How can a small protein grip a surface that mixes exposed hydrophobic side chains with charged ones and open stretches of backbone? It must cover the greasy parts without leaving polar groups stranded away from water. That is the problem posed by ribonuclease P protein component 4 from Methanosarcina mazei, here the target of a 67-residue helical minibinder. All structures and binding effects below are computed, not measured.

Target sequence: MPRAARKQQKNLIQNIAVQRMWRLFERAKVELPENPERSRHYVQLIRNISMRNRISIPREIKSRICKHCYSFLTPGYNARYRLNEGFVVITCEHCGKEMRYPYKKLK

Starting binder: GREELEKKFVEEYGEDGKLYFKRLMEAMKNGDEKAIKRIVKMYNISEEHLFEAFMQHIEEMEEEENQ

The predicted pose of the binder on its target:
């Protein structure tokens, strides 16, 4: 294949992979209340697509995945947040671990 | 990114969602916790959208620090 056609094919494959990640994201969200283990399985599939295709998980999806146990996070349901002196602290209720993010610039 | 999240606010809250999103992001940039809570209560912003706005703000802040 010409080099330009190969690049176009790679971009198409990456776009398809990202679309699959978004569909799996919606399934993980929908399944979470009644089937939390199935929800976590869909998150694992998202991670597998990312690793196999060597593409980043969209940040909007990545922010909904617990960094410790890979549960899908729905704020107000299985993830709580609080503000603590310039930090957002997110607690995953499945594993109990916290993820801390500064939201104010430190002096 | 920010444009995609703004679109979600418009889809959920109507055209006024652009204003809600702008005010919320400005309050986060200023570190104004009282303003954040007031905006959330005033416009009935869902916890999910609030969370997404925080994550977007944090991402933008980290990008500025790396430049």
């Amino acid at each position: 294949m010409p080099r330009a056609a190969r690049k176009q094919q790679k971009n198409l494959i990456q776009n398809i992979a990202v679309q699959r990640m978004w569909r799996l994201f919606e399934r993980a969200k929908v399944e979470l209340p009644e089937n939390p283990e199935r929800s976590r399985h869909y998150v694992q599939l998202i991670r597998n697509i990312s690793m196999r295709n060597r593409i980043s998980i969209p940040r909007e999806i990545k922010s909904r995945i617990c960094k410790h146990c890979y549960s899908f996070l729905t704020p107000g349901y299985n993830a709580r947040y609080r503000l603590n002196e310039g930090f957002v602290v997110i607690t995953c209720e499945h594993c109990g671990k916290e993820m801390r993010y500064p939201y104010k610039k430190l002096k | 990114g920010r444009e995609e999240l703004e679109k979600k606010f418009v889809e959920e809250y109507g055209e006024d969602g652009k204003l809600y999103f702008k005010r919320l992001m400005e309050a986060m940039k200023n570190g104004d916790e009282k303003a954040i809570k007031r905006i959330v209560k005033m416009y009935n912003i869902s916890e999910e959208h609030l969370f997404e706005a925080f994550m977007q703000h944090i991402e933008e802040m980290e990008e500025e620090e790396n430049q």

Each variant makes swaps in the parent sequence, the best binder so far, and is compared with it.

## Variant 1: first residue and helix 3

Q: Are G to Y at position 1 and E to I at position 33 predicted to harm binding?

A: Yes, and the parent stays. Its G1 backbone hydrogen-bonds to target E60, while its E33 rests against target L83. The variant cannot be placed reliably on the target, so the cause is unclear.

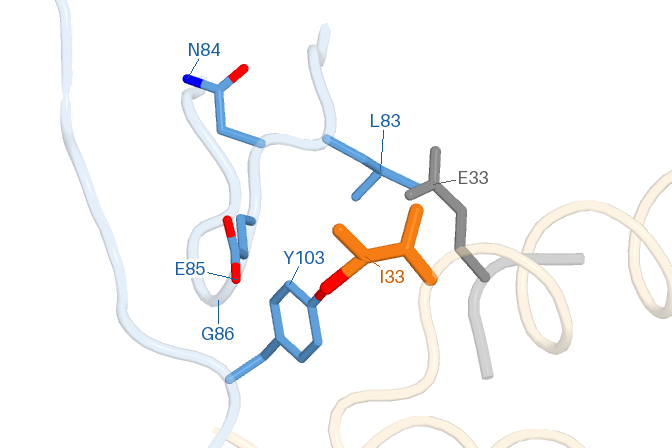
E to I at position 33, with the old side chain gray, the new one orange, and target residues including L83, E85 and Y103 blue. Here and below, any dashes link polar atoms that lie close in one sampled model; some don't hold up in repeat predictions, and the text doesn't count them.

## Variant 2: first residue, helices 3 and 4

Q: How does a variant rank with G to N at position 1, E to Y at 33, M to W at 55 and I to L at 58?

A: Below the parent in predicted binding, so it is dropped. The parent's M55 touches target S63 and Y101, and its I58 touches Y101 and Y103. Tryptophan might crowd this patch, but there is no dependable model of the complex to check.

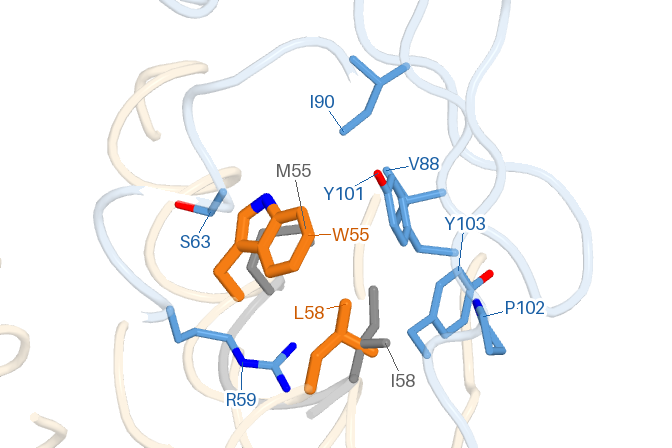
M to W at position 55 and I to L at 58, with target S63, Y101 and Y103.

## Variant 3: a loop and helix 4

Q: Are G to V at position 31 and E to L at 59 predicted to improve on the parent?

A: Yes, greatly, and this becomes the parent sequence. Binder G31 only grazes target Y103 and K104, whereas V31 nestles against both. Binder I36 also gains contact with target L83 and Y103, and binder K37 with L83. The new L59 gives up a salt bridge to target R59 and finds no steady partner. Added nonpolar packing plausibly outweighs that loss, though neither swap is tested alone.

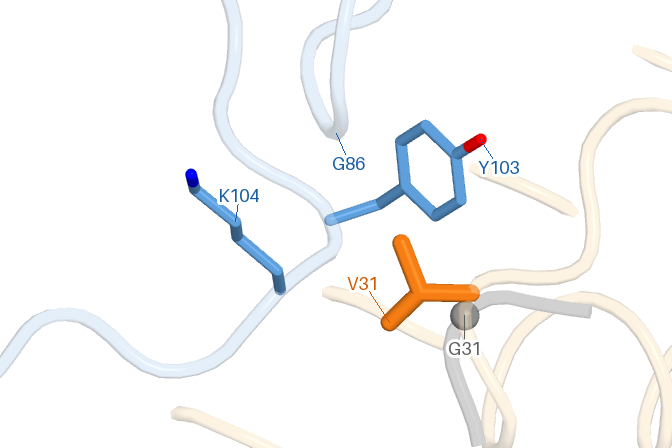
G to V at position 31, with target G86, Y103 and K104.

## Variant 4: helices 2 and 4

Q: What follows from M to I at position 28, I to H at 58 and M to V at 61?

A: Sharply reduced predicted binding, so the parent stays. Its M28 hardly reaches target Y103, but its I58 and M61 together cover target P102 through K105. Disturbing that cover may be costly, although the variant's placement is too uncertain to tell.

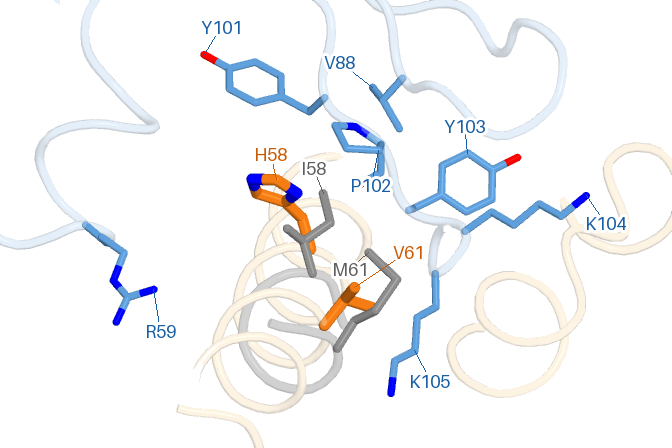
I to H at position 58 and M to V at 61, with target Y101 through K105.

## Variant 5: helices 2, 3 and 4

Q: Is it harmful to combine M to I at position 28, K to Y at 37, F to L at 54 and I to H at 58?

A: No, it is predicted to help, and all four swaps carry forward. Binder I28 now leans on target Y103. Binder Y37 keeps the contact with target L83, and L54 keeps those with L83, V88 and Y103. Binder H58 shifts from target Y103 to Y101 and hydrogen-bonds to the P102 backbone, which an isoleucine side chain cannot do. Two of these swaps also appear in variant 4, so their value seems to depend on the accompanying changes.

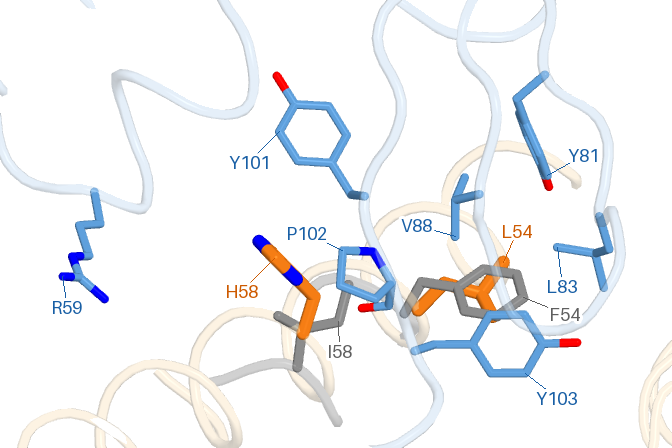
F to L at position 54 and I to H at 58, with target L83, V88 and Y101 through Y103.

## Variant 6: three glutamates and a leucine

Q: Where does a variant rank with E to I at position 33, E to I at 47, L to I at 50 and E to W at 62?

A: Far below the parent in predicted binding, and it is discarded. In the parent, E33 meets target L83, E47 and L50 meet target Y81, and E62 forms a salt bridge with target R59. Removing acids near a basic surface may hurt, but no trustworthy bound arrangement emerges to confirm it.

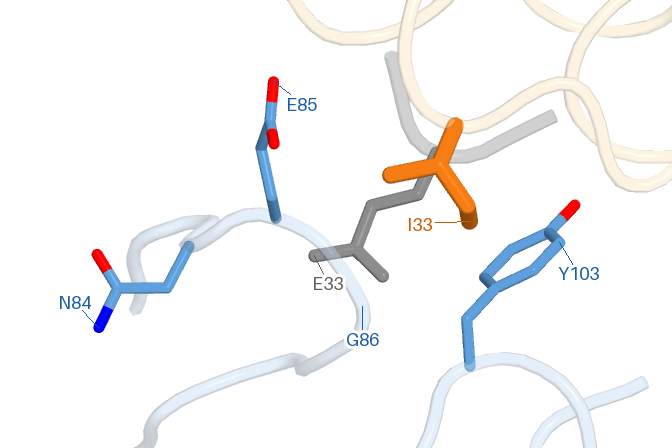
E to I at position 33, with the old binder overlaid on the new pose and target N84, E85, G86 and Y103 drawn.

## Variant 7: positions 61 and 63

Q: Are M to V at position 61 and E to A at 63 expected to improve binding?

A: No, the prediction is roughly equal, and the parent stays. Binder M61 spans target Y103, K104 and K105, while the shorter valine reaches only K105. Binder E63 merely brushes target R59, and alanine has no lasting contact. Neither long side chain appears essential here.

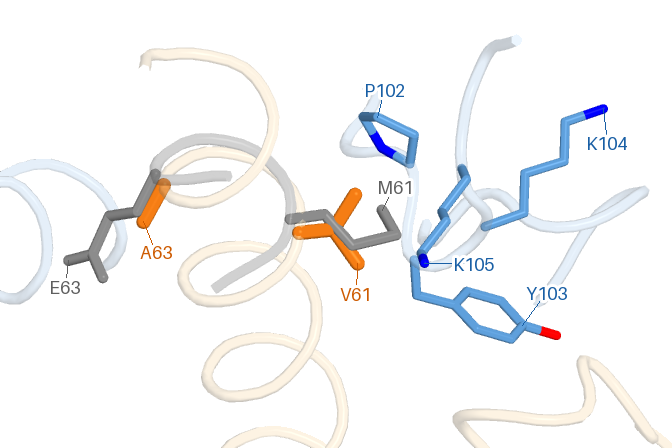
M to V at position 61 and E to A at 63, with target P102 through K105.

## Variant 8: along helix 4

Q: What is the effect of H to I at position 58, L to E at 59 and E to D at 64?

A: Reduced predicted binding, so none is kept. Binder I58 loses the hydrogen bond to the target's P102 backbone. In this parent, L59 lies against target R59 and E60, and glutamate there brings a like charge near E60. Either change could explain the decline. Binder position 64 only skims target K105 before and after.

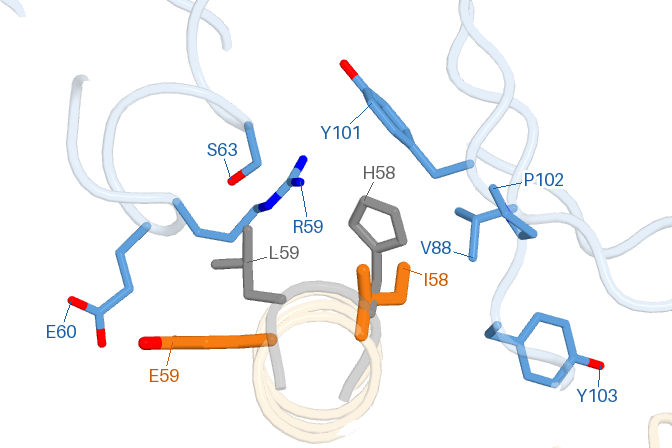
H to I at position 58 and L to E at 59, with target R59, E60, P102 and Y103.

## Variant 9: three charges and a ring

Q: Are Y to E at position 37, L to F at 54, M to K at 55 and M to E at 61 deleterious?

A: Yes, predicted binding is far worse, and the parent stays. Its Y37 and L54 contact target L83, its M55 contacts Y101, and its M61 contacts Y103 through K105. Putting charges at packing positions probably makes them costly to bury, though the variant has no reliable placement.

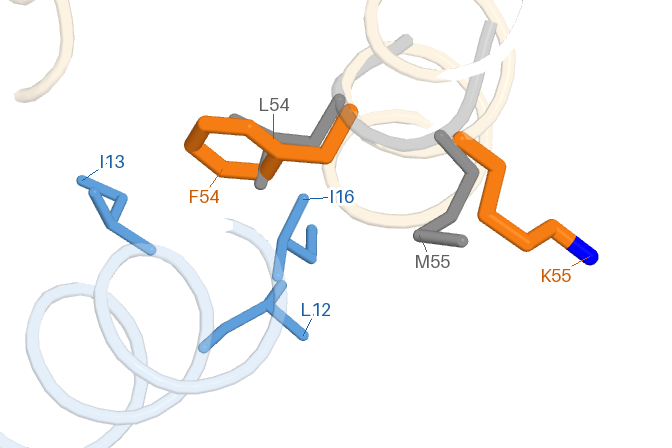
L to F at position 54 and M to K at 55, with the old binder overlaid on the new pose and target L12, I13 and I16 drawn.

## Variant 10: positions 22, 50 and 61

Q: How does a variant rank with K to R at position 22, L to A at 50 and M to V at 61?

A: Above the parent in predicted binding, and it becomes the parent sequence. Position 22 has no stable target contact either way. Binder A50 still touches target Y81, and V61 retains only K105. Binder Y37 gains a hydrogen bond to the target's L83 backbone, while binder E47 trades its backbone bond to Y81 for packing against P75 and G76. Smaller side chains may let the binder settle differently, but no swap can be credited alone.

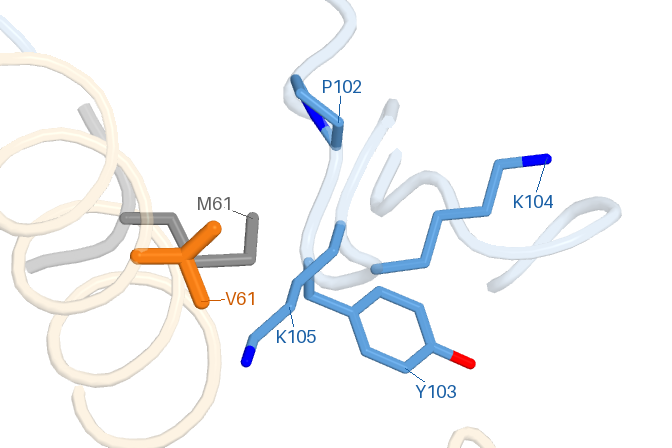
M to V at position 61, with target P102 through K105.

## Variant 11: two aromatics and a methionine

Q: Do E to F at position 47, E to W at 48 and H to M at 57 improve on the parent?

A: No, they are predicted to be a large step backward and are dropped. Binder F47 and W48 both touch target P75, but E47's hydrogen bond to the G76 backbone and E48's salt bridges to target K29 and R64 vanish. Binder M57 stays against target Y103 without histidine's bond to its backbone. Nonpolar contact apparently cannot replace these polar links.

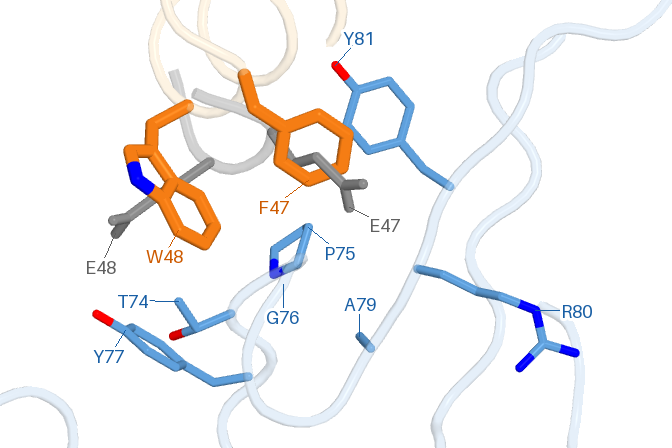
E to F at position 47 and E to W at 48, with target T74 through Y77 and Y81.

## Variant 12: four swaps in helix 4

Q: What results from E to L at position 47, E to Q at 48, L to I at 54 and V to I at 61?

A: Weaker predicted binding, so the parent stays. Binder L47 loses the bond to target G76, and Q48, though similar to glutamate in size, lacks the charge to pair with target K29 and R64. Binder I54 loses target Y81 and L83. Binder I61 adds contact with target Y103 and K104, seemingly too little to compensate.

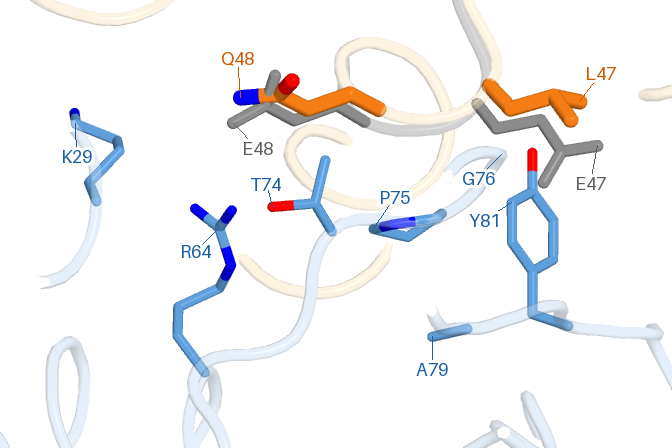
E to L at position 47 and E to Q at 48, with target K29, R64, P75 and G76.

## Variant 13: helices 3 and 4

Q: Do I to W at position 36, F to L at 51, L to Y at 59 and E to N at 65 harm binding?

A: Yes, severely in the prediction, and none is kept. Binder W36 exchanges target Y103 for Y81, and the smaller L51 no longer reaches target R64 or V88. Binder N65 loses a hydrogen bond to the target's L106 backbone. These losses may outweigh the new hydrogen bonds from binder Y59 to target R59 and S63.

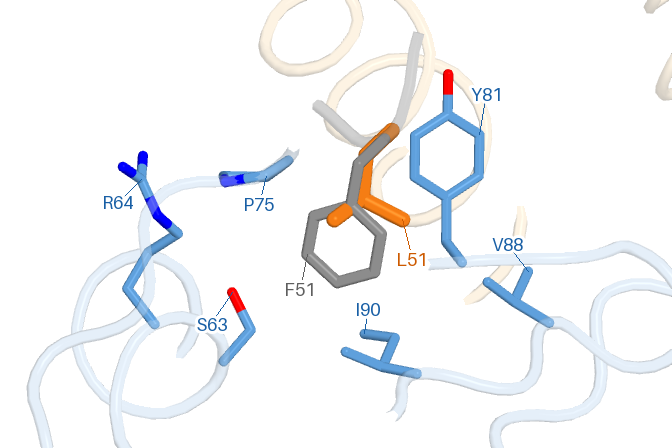
F to L at position 51, with target R64, P75, Y81, V88 and I90.

## Variant 14: a loop, helices 3 and 4

Q: Where does a variant rank with V to L at position 31, Y to D at 37 and M to Q at 55?

A: Far below the parent in predicted binding, so it is dropped. Binder L31 keeps valine's partners, but D37 scarcely reaches target L83 and loses the bond to its backbone. Binder Q55 hydrogen-bonds to target S63 while leaving Y101, and binder H57 loses hold of target Y103. Thinner packing is a likely cause.

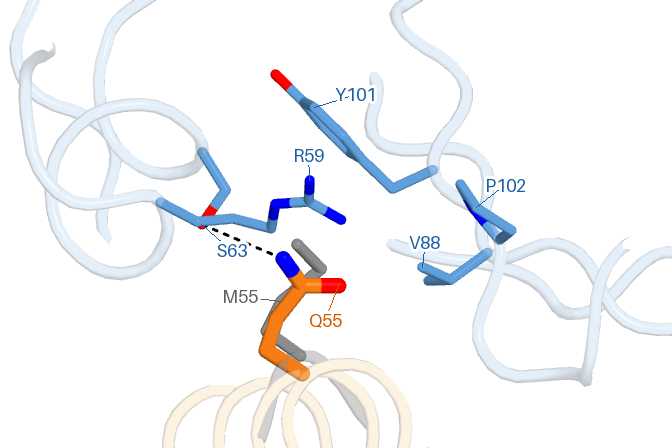
M to Q at position 55, with target S63, V88 and Y101.

## What this target wants

The best design is variant 10, which also carries the swaps of variants 3 and 5 and is predicted to bind far better than the start, with a confidently modelled interface.

Final binder: GREELEKKFVEEYGEDGKLYFRRLMEAIKNVDEKAIYRIVKMYNISEEHAFEALMQHHLEVEEEENQ

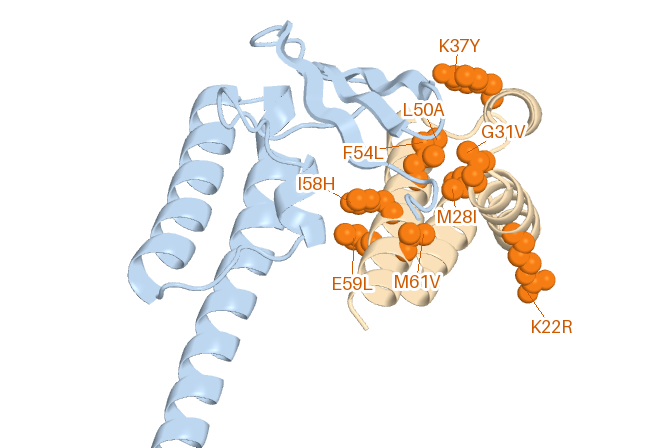
The final complex, with the target pale blue, the binder pale orange and side chains that differ from the start as orange spheres.

The predictions favor a hydrophobic face on binder helix 4, where an aromatic F51, L54 and M55 together cover target Y81, L83, V88, I90, Y101 and Y103. Binder I28, V31, I36 and Y37 extend this cover around target L83 and Y103. Small side chains suffice at positions 50 and 61.

Around that face, they favor specific polar partners: binder glutamates at 48, 52 and 62 for target K29, R64 and R59, and binder Y37, E47, H57, H58 and E65 for hydrogen bonds to the target's backbone.

Because the swaps come in groups, advice on single positions is an inference. The predictions argue against removing the acids at 47 and 48, shrinking F51, putting charges at 37 or 55 in place of tyrosine and methionine, and placing an acid close to target E60.